Engineer: The target is a rubrerythrin diiron-binding domain-containing protein: MVIIKKLSKMIGEELNDAEKYIECALKYKDEHPALAKLFAALSSEEMEHHNRLHAAVVQIINEYRQTQGEPPEAMQAVYDYVHEQQIEKATEIKLMQATFREP

The starting binder is this nanobody: EVQLVESGGGLVQPGGSLRLSCAASGFTSILAYYIGWVRRAPGKGEELVARTFLVYDDTSYADSVKGRFTISADISKNTAYLQMNSLRVEDTAVYYCAKLSTSLLSPSDEVEYWGQGTLVTVSS

Predicted starting complex, target first:
């Protein structure tokens, strides 16, 4: 499960990058609209990276379950807590992306 | 108070269309969890017909409805939809909006929260 910890850290980095880009997009939407559109696109690309890394985590957990059985309860609680934090961040980013797309 | 409120059910002829709505209230954005549609037909078990987890762009359908049903959402209204096209008699069921488990431990179809249900009847 060391690999899950590493992937979770990488997911956090993708989310931070996605957030920085969408915050820039919102900041410059009126003053520099073409640049703001680029920032919004870059934010979406980082969210694609986040989606792919999350899918890898799910795959590894499912394979572990098939071969090793259920992970220890304490480990499960830690992964669920980290995942809840990632969902909160991703939700904030998606809401900002939706705000950018409104006239 | 947490609620899922369905609407849009009714009687329709085979080949027709309906759109079901699920208004969510009392919790965070519908982006932040699996939201889905489960149907119960008389004398049959439950079937998860569609689900989506919008933060991951993760959407899936049961084989029985693939190509005919589309799940979507309006984030600003915190509302999910199920567009049902090319309806068949076997689609007759009570349709429930559902919040599903998001646990990494078991990405199961486990329902954490049920709506009240809306009846869809497909009959000539």
């Amino acid at each position: 499960m060391v690999i899950i910890k590493k992937l979770s850290k990488m997911i956090g980095e993708e989310l931070n990058d996605a957030e920085k880009y969408i915050e820039c997009a919102l900041k410059y939407k009126d003053e520099h609209p073409a640049l703001a559109k680029l920032f919004a696109a870059l934010s979406s690309e980082e969210m694609e990276h986040h989606n792919r890394l999350h899918a890898a985590v799910v795959q590894i957990i499912n394979e572990y379950r098939q071969t090793q059985g259920e992970p220890p309860e304490a480990m499960q609680a830690v992964y669920d807590y980290v995942h809840e934090q990632q969902i909160e961040k991703a939700t904030e980013i998606k809401l900002m992306q939706a705000t950018f797309r409104e006239p | 108070e947490v609620q899922l409120v369905e609407s849009g059910g009714g009687l329709v002829q085979p080949g027709g269309s309906l759109r079901l709505s699920c208004a969510a209230s009392g919790f965070t954005s519908i982006l932040a969890y699996y939201i889905g549609w489960v149907r119960r037909a008389p004398g049959k078990g439950e079937e998860l017909v569609a689900r989506t987890f919008l933060v991951y762009d993760d959407t899936s359908y049961a084989d029985s409805v693939k190509g005919r049903f589309t799940i979507s959402a309006d984030i600003s209204k915190n509302t999910a939809y199920l567009q049902m096209n090319s309806l068949r008699v076997e689609d007759t069921a009570v349709y429930y909006c559902a919040k599903l488990s998001t646990s990494l431990l078991s990405p199961s179809d486990e329902v954490e929260y049920w709506g009240q249900g809306t009846l869809v009847t497909v009959s000539s």

Analyst: All the structures and binding effects I describe are computed predictions, not laboratory measurements.

Engineer: Numbering sequentially along each chain, the first design combines S29I in CDR1 with L105D in CDR3. Does the binder become less sticky toward the target?

Analyst: Yes, it is predicted to be far less sticky. In the parent, Ser29 only grazes target Thr91 and Leu95, while Leu105 rests against target Gln76 and Asp80. The variant has no reliable pose. A new carboxylate near target Asp80 could be repelled, but the effects of the two edits can't be separated. Neither is kept.

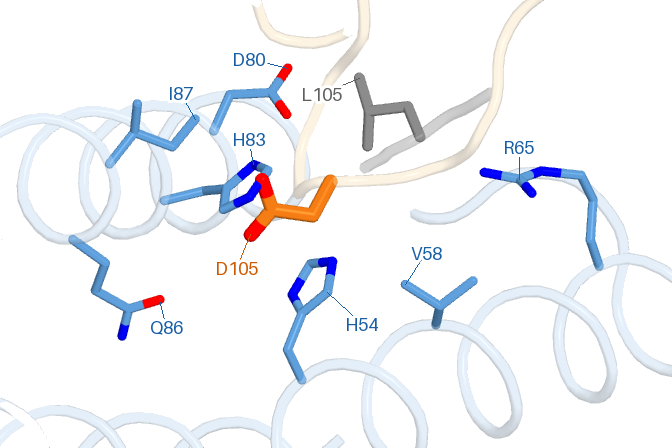
L105D laid onto the parent's pose, with the old side chain gray, the new one orange, and target residues including Arg65, Asp80 and His83 blue. Each close-up shows one of several predicted models, with close polar atoms joined by dashes; the text goes by what most predictions agree on, which may be fewer bonds.

Engineer: With L104M in CDR3, is binding tightened or loosened?

Analyst: Tightened, by the look of the prediction, so this becomes the parent. Leu104 lies against target Ile61 and Tyr79, with backbone hydrogen bonds to target Arg65 and Asp80. Methionine keeps only the Tyr79 and Asp80 interactions, so the contacts don't explain the gain.

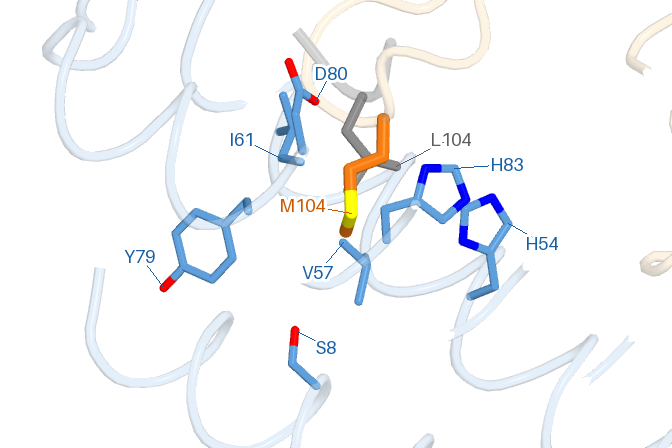
L104M with target Ile61, Tyr79, Asp80 and His83.

Engineer: Is D57Y, in CDR2, likely to gain or lose affinity?

Analyst: It is expected to lose a great deal. Asp57 forms a salt bridge with target Lys94, and with tyrosine no convincing bound arrangement emerges. A bulky neutral ring probably can't stand in for that charge pair, so Asp57 stays.

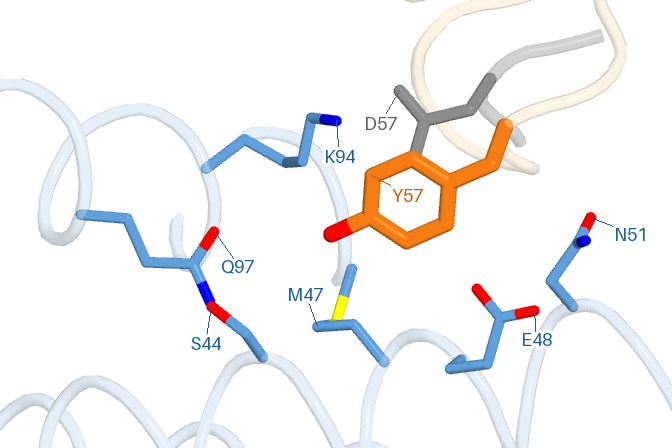
D57Y with target Glu48, Asn51 and Lys94.

Engineer: Assume L105F is introduced in CDR3. Is binding predicted to drop?

Analyst: No, it's predicted to rise. In this parent Leu105 leans only on target Gln76. Phenylalanine also reaches target Ile61, Pro71, Tyr79 and Asp80, and adds a backbone hydrogen bond to target Arg65. The larger ring seems to fill a partly hydrophobic patch, outweighing the loss of binder Tyr56's hydrogen bond to target His54 and binder Thr102's contacts with target His83 and Ile87. Phe105 is carried forward.

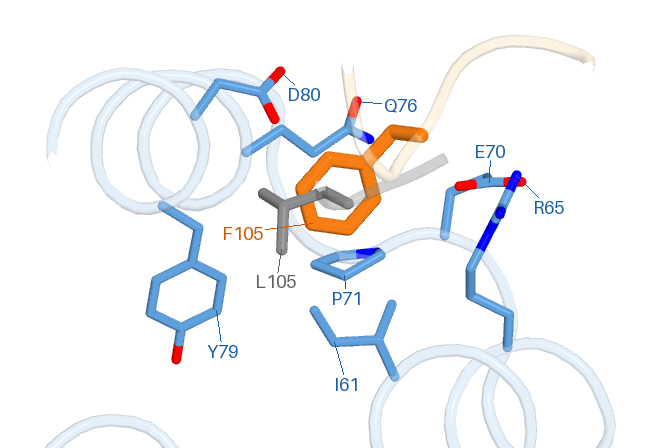
L105F with target Ile61, Arg65, Pro71, Gln76, Tyr79 and Asp80.

Engineer: With F105E at the same position, does the binder become less sticky?

Analyst: Yes, less sticky in the model. Glutamate sits against target Val58, Ile61 and Tyr79 and hydrogen-bonds to target Tyr79 and His83, but gives up the target's Arg65, Pro71, Gln76 and Asp80. New backbone bonds elsewhere, to target Lys94 and Arg65, don't compensate. The patch appears to prefer a nonpolar ring to a charge, and Phe105 remains.

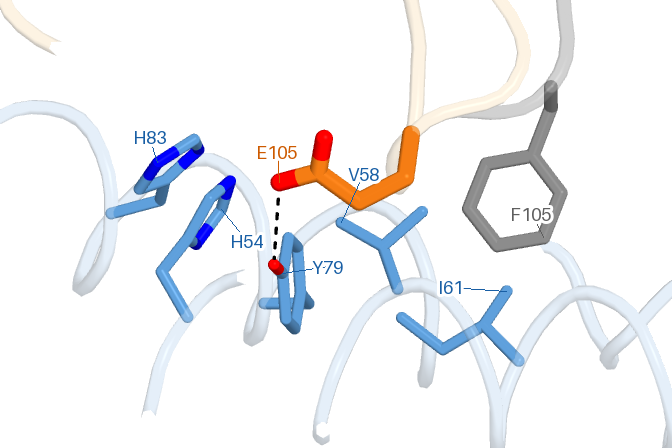
F105E, with the old binder laid onto the new pose, beside target Val58, Ile61, Tyr79 and His83.

Engineer: Does A32E in CDR1 tighten or loosen binding?

Analyst: It loosens it, as modelled. Ala32 just brushes target Ile87 and Thr91, and glutamate presses against both. Meanwhile binder Val55 leaves target Ala90, and binder Tyr56 loses its backbone bond to target Asn51. The longer side chain may nudge CDR2 out of place, so alanine stays.

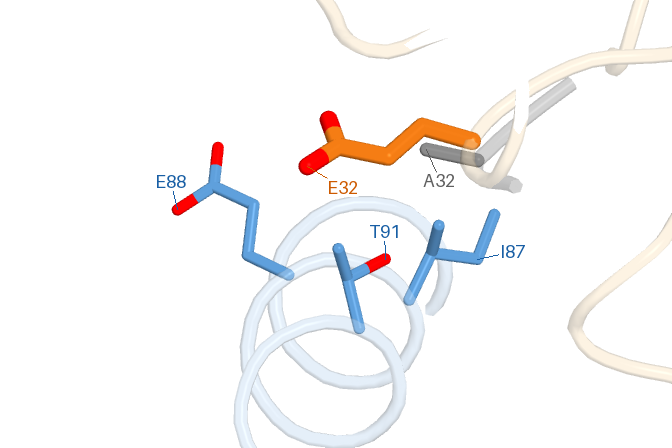
A32E with target Ile87, Glu88 and Thr91.

Engineer: Assess whether Y56S in CDR2 is likely to gain or lose affinity.

Analyst: Likely to lose it, the prediction says. Tyr56 nestles among target His50, Asn51, His54 and His83 and hydrogen-bonds to that last histidine. Serine retains only the backbone bond to target Asn51, and is presumably too short to span the cluster. The edit is dropped.

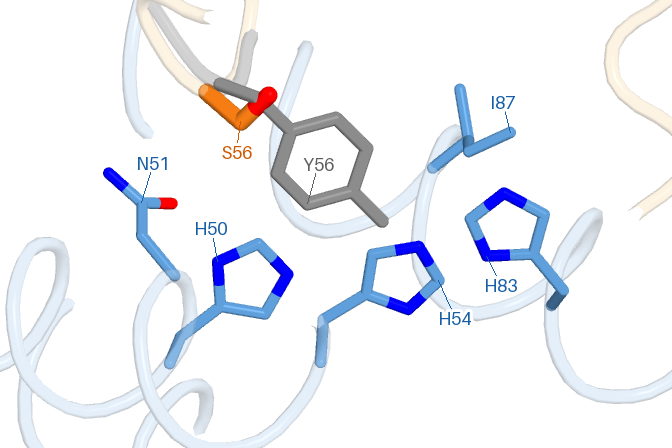
Y56S with target His50, Asn51, His54 and His83.

Engineer: Suppose F53L goes into CDR2. Is binding predicted to drop?

Analyst: Yes, it's predicted to drop. Phe53 covers target Ile87, whereas leucine makes no lasting contact with the target. Binder Thr102 picks up that isoleucine, but binder Val55 loses target Thr91. Hydrophobicity apparently isn't enough without the ring's reach, and the parent stands.

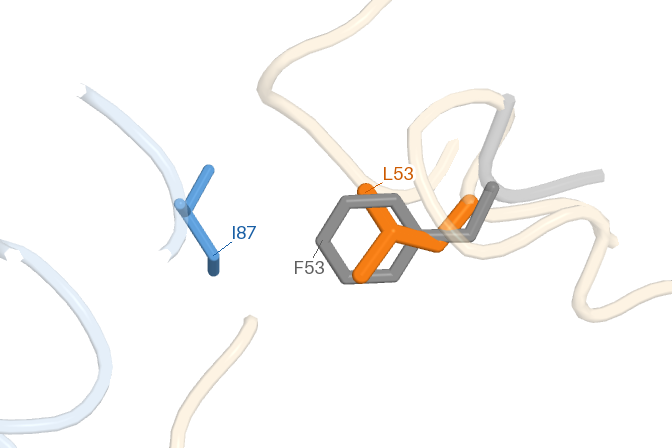
F53L with target Ile87.

Engineer: And with F53N, does the binder become less sticky?

Analyst: Yes, it is computed to be less sticky. Asparagine also lets go of target Ile87. Some contacts appear elsewhere, but binder Leu31 loses target Thr91 and Leu95, and binder Val55 again loses target Thr91. Both smaller replacements, polar and nonpolar, suggest that the ring helps seat this part of the interface. Phe53 stays.

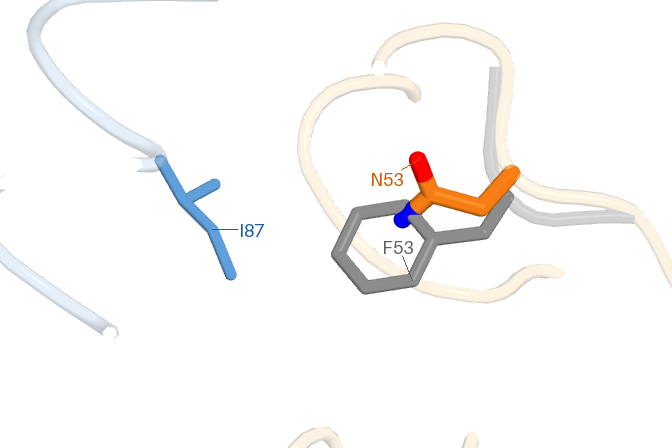
F53N with target Ile87.

Engineer: With Y56L, is binding tightened or loosened?

Analyst: Loosened, going by the model. Leucine keeps the backbone bond to target Asn51 and touches target His54 and Ile87, but lacks tyrosine's contacts with target His50 and His83. Binder Asp57's salt bridge to target Lys94 also disappears. A purely greasy side chain seems a poor match for these polar rings, so tyrosine remains.

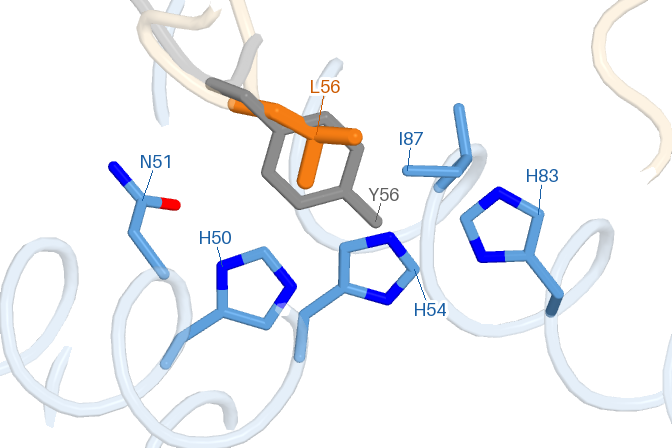
Y56L with target His50, His54, His83 and Ile87.

Engineer: Is L31V in CDR1 likely to gain or lose affinity?

Analyst: It is expected to gain, and becomes the parent. Leu31 contacts target Thr91, Lys94 and Leu95. Valine keeps the first two, while binder Ser29 takes over the third. Binder Val55 loses target Thr91, but hydrogen bonds return from binder Tyr56 to target His54 and from binder Thr102 to target His83. The shorter side chain may let the other loops settle better.

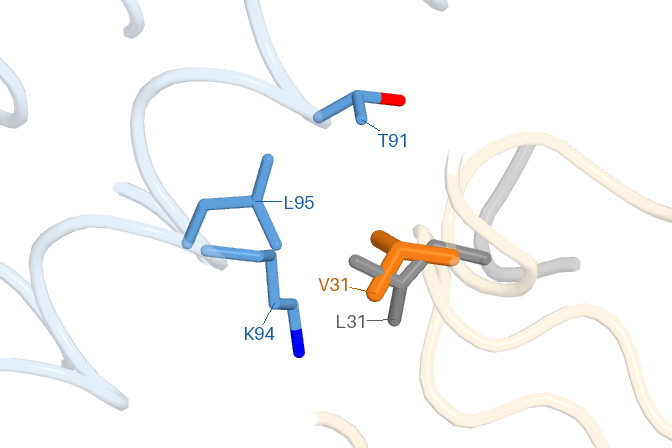
L31V with target Thr91, Lys94 and Leu95.

Engineer: Assume Y56H is introduced. Is binding predicted to drop?

Analyst: No, it's predicted to stay about level. Histidine packs less widely than tyrosine, against target His50 and His54, but preserves the hydrogen bonds to target His54 and His83 and the backbone bond to target Asn51. A ring that can form those bonds may be what matters. With no clear gain, the parent keeps Tyr56.

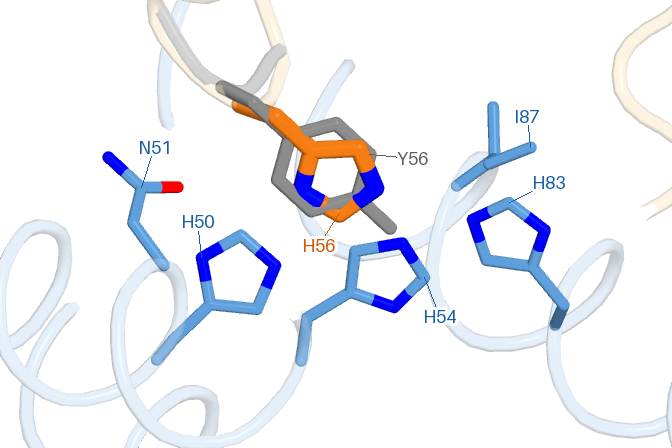
Y56H with target His50, Asn51, His54 and His83.

Engineer: Does the design with A32T become less sticky toward the target?

Analyst: Yes, far less sticky by prediction. Ala32 now rests on target Thr91, and threonine adds target Ile87. However, binder Ser29 loses target Leu95, binder Val31 loses target Lys94, and binder Tyr56 loses its bond to target His54. As with glutamate, extra bulk seems to disturb the neighbours, so the edit is discarded.

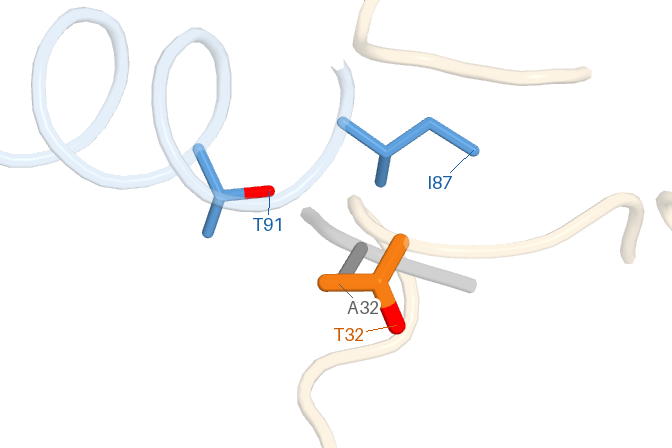
A32T with target Ile87 and Thr91.

Engineer: Does Y56F tighten or loosen binding?

Analyst: It loosens it, judging by the prediction. Phenylalanine fits against the same target residues as tyrosine and keeps the backbone bond, but without the hydroxyl it can't hydrogen-bond to target His54 or His83. Binder Phe105 also stops resting against target Arg65. The hydroxyl appears to contribute, and Tyr56 stays.

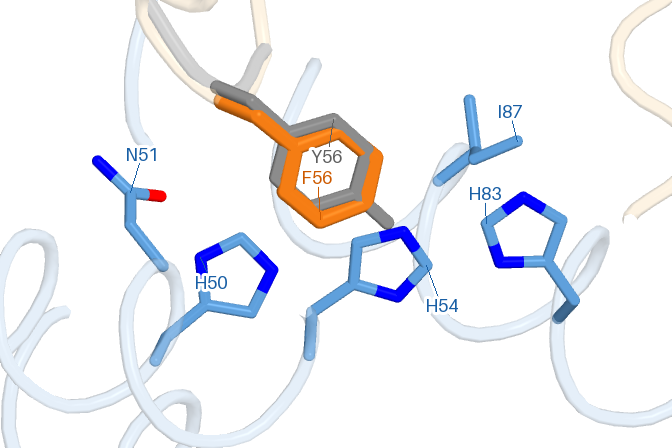
Y56F with target His50, Asn51, His54 and His83.

Engineer: Assess whether E110F in CDR3 is likely to gain or lose affinity.

Analyst: Likely neither; predicted affinity roughly holds. Neither glutamate nor phenylalanine engages the target consistently from here, which probably explains why so large a chemical change matters so little. The parent keeps Glu110.

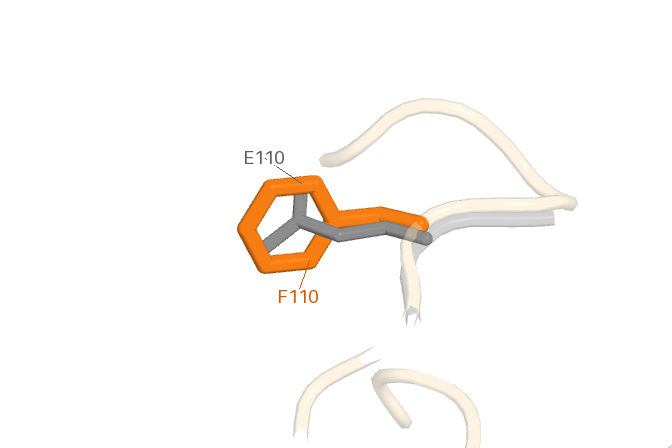
E110F, with no target residue close enough to be drawn.

Engineer: Suppose Y56W is introduced. Is binding predicted to drop?

Analyst: Yes, it's predicted to drop sharply. Tryptophan retains tyrosine's packing, adds target Ile87 and hydrogen-bonds to target His50, yet forfeits the bonds to target His54 and His83. Touching more surface apparently can't replace well-placed polar contacts, and the bigger ring may also crowd the site. The parent is unchanged.

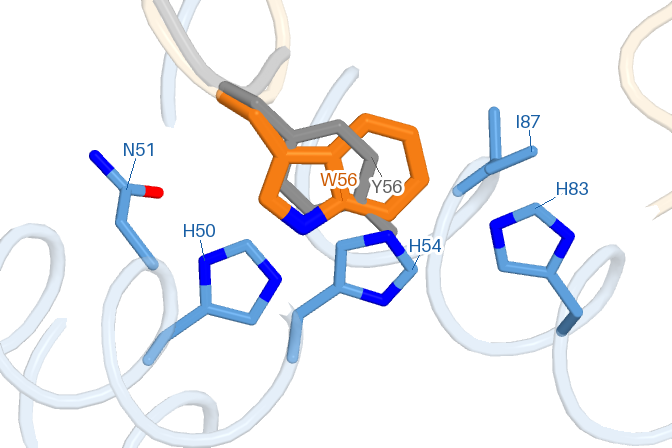
Y56W with target His50, His54, His83 and Ile87.

Engineer: With Y33L in CDR1 and M104L in CDR3 together, does the binder become less sticky?

Analyst: No, it is predicted to become stickier, and both edits are kept. Binder position 33 has no persistent target contact before or after. Leu104, the starting residue, matches methionine's contacts with target Ile61, Tyr79, Asp80 and His83. Elsewhere, binder Val55 regains target Thr91 and binder Asp57 hydrogen-bonds to target Asn51, while binder Ser29 and Phe105 lose packing against target Leu95 and Arg65, respectively. The contacts offer no clear explanation, and neither edit can take the credit alone.

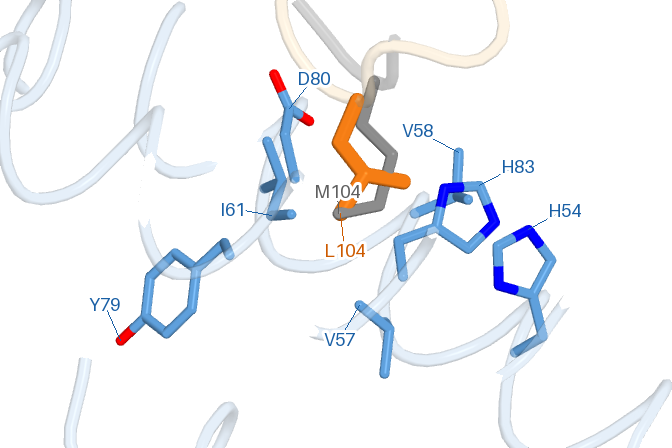
M104L with target Ile61, Tyr79, Asp80 and His83.

Engineer: Which design comes out best overall?

Analyst: That last one, which is predicted to bind far better than the start. It differs from it by L31V, Y33L and L105F: EVQLVESGGGLVQPGGSLRLSCAASGFTSIVALYIGWVRRAPGKGEELVARTFLVYDDTSYADSVKGRFTISADISKNTAYLQMNSLRVEDTAVYYCAKLSTSLFSPSDEVEYWGQGTLVTVSS

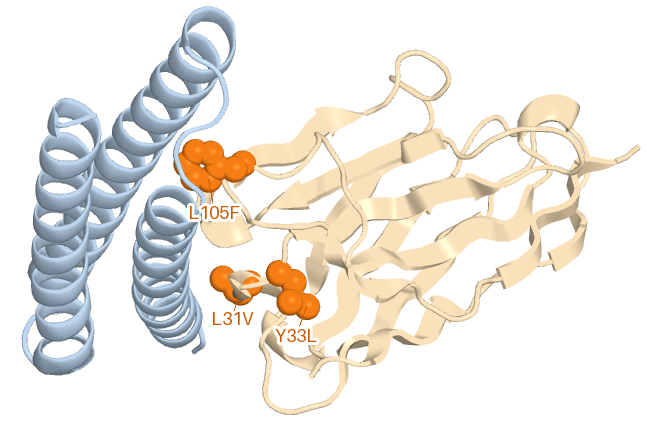
The whole final complex, with the target pale blue, the binder pale orange and the side chains that differ from the start as orange spheres.

Engineer: What does this target want from a binder?

Analyst: In CDR3, the predictions favor phenylalanine at 105, against target Ile61, Pro71 and Tyr79, beside a hydrophobic residue at 104, where the choice between leucine and methionine is unsettled. In CDR2, they favor Phe53 over target Ile87, Asp57 paired with target Lys94, and tyrosine or histidine at 56 to hydrogen-bond with target His54 and His83. In CDR1, they favor compact side chains against target Thr91, with valine at 31 and alanine at 32.

They argue against an acidic residue at binder position 105, smaller side chains at 53, added bulk at 32, and trading the charge at 57 for a ring. At 56, they disfavor side chains that give up the hydrogen bonds to those two target histidines, however well they pack.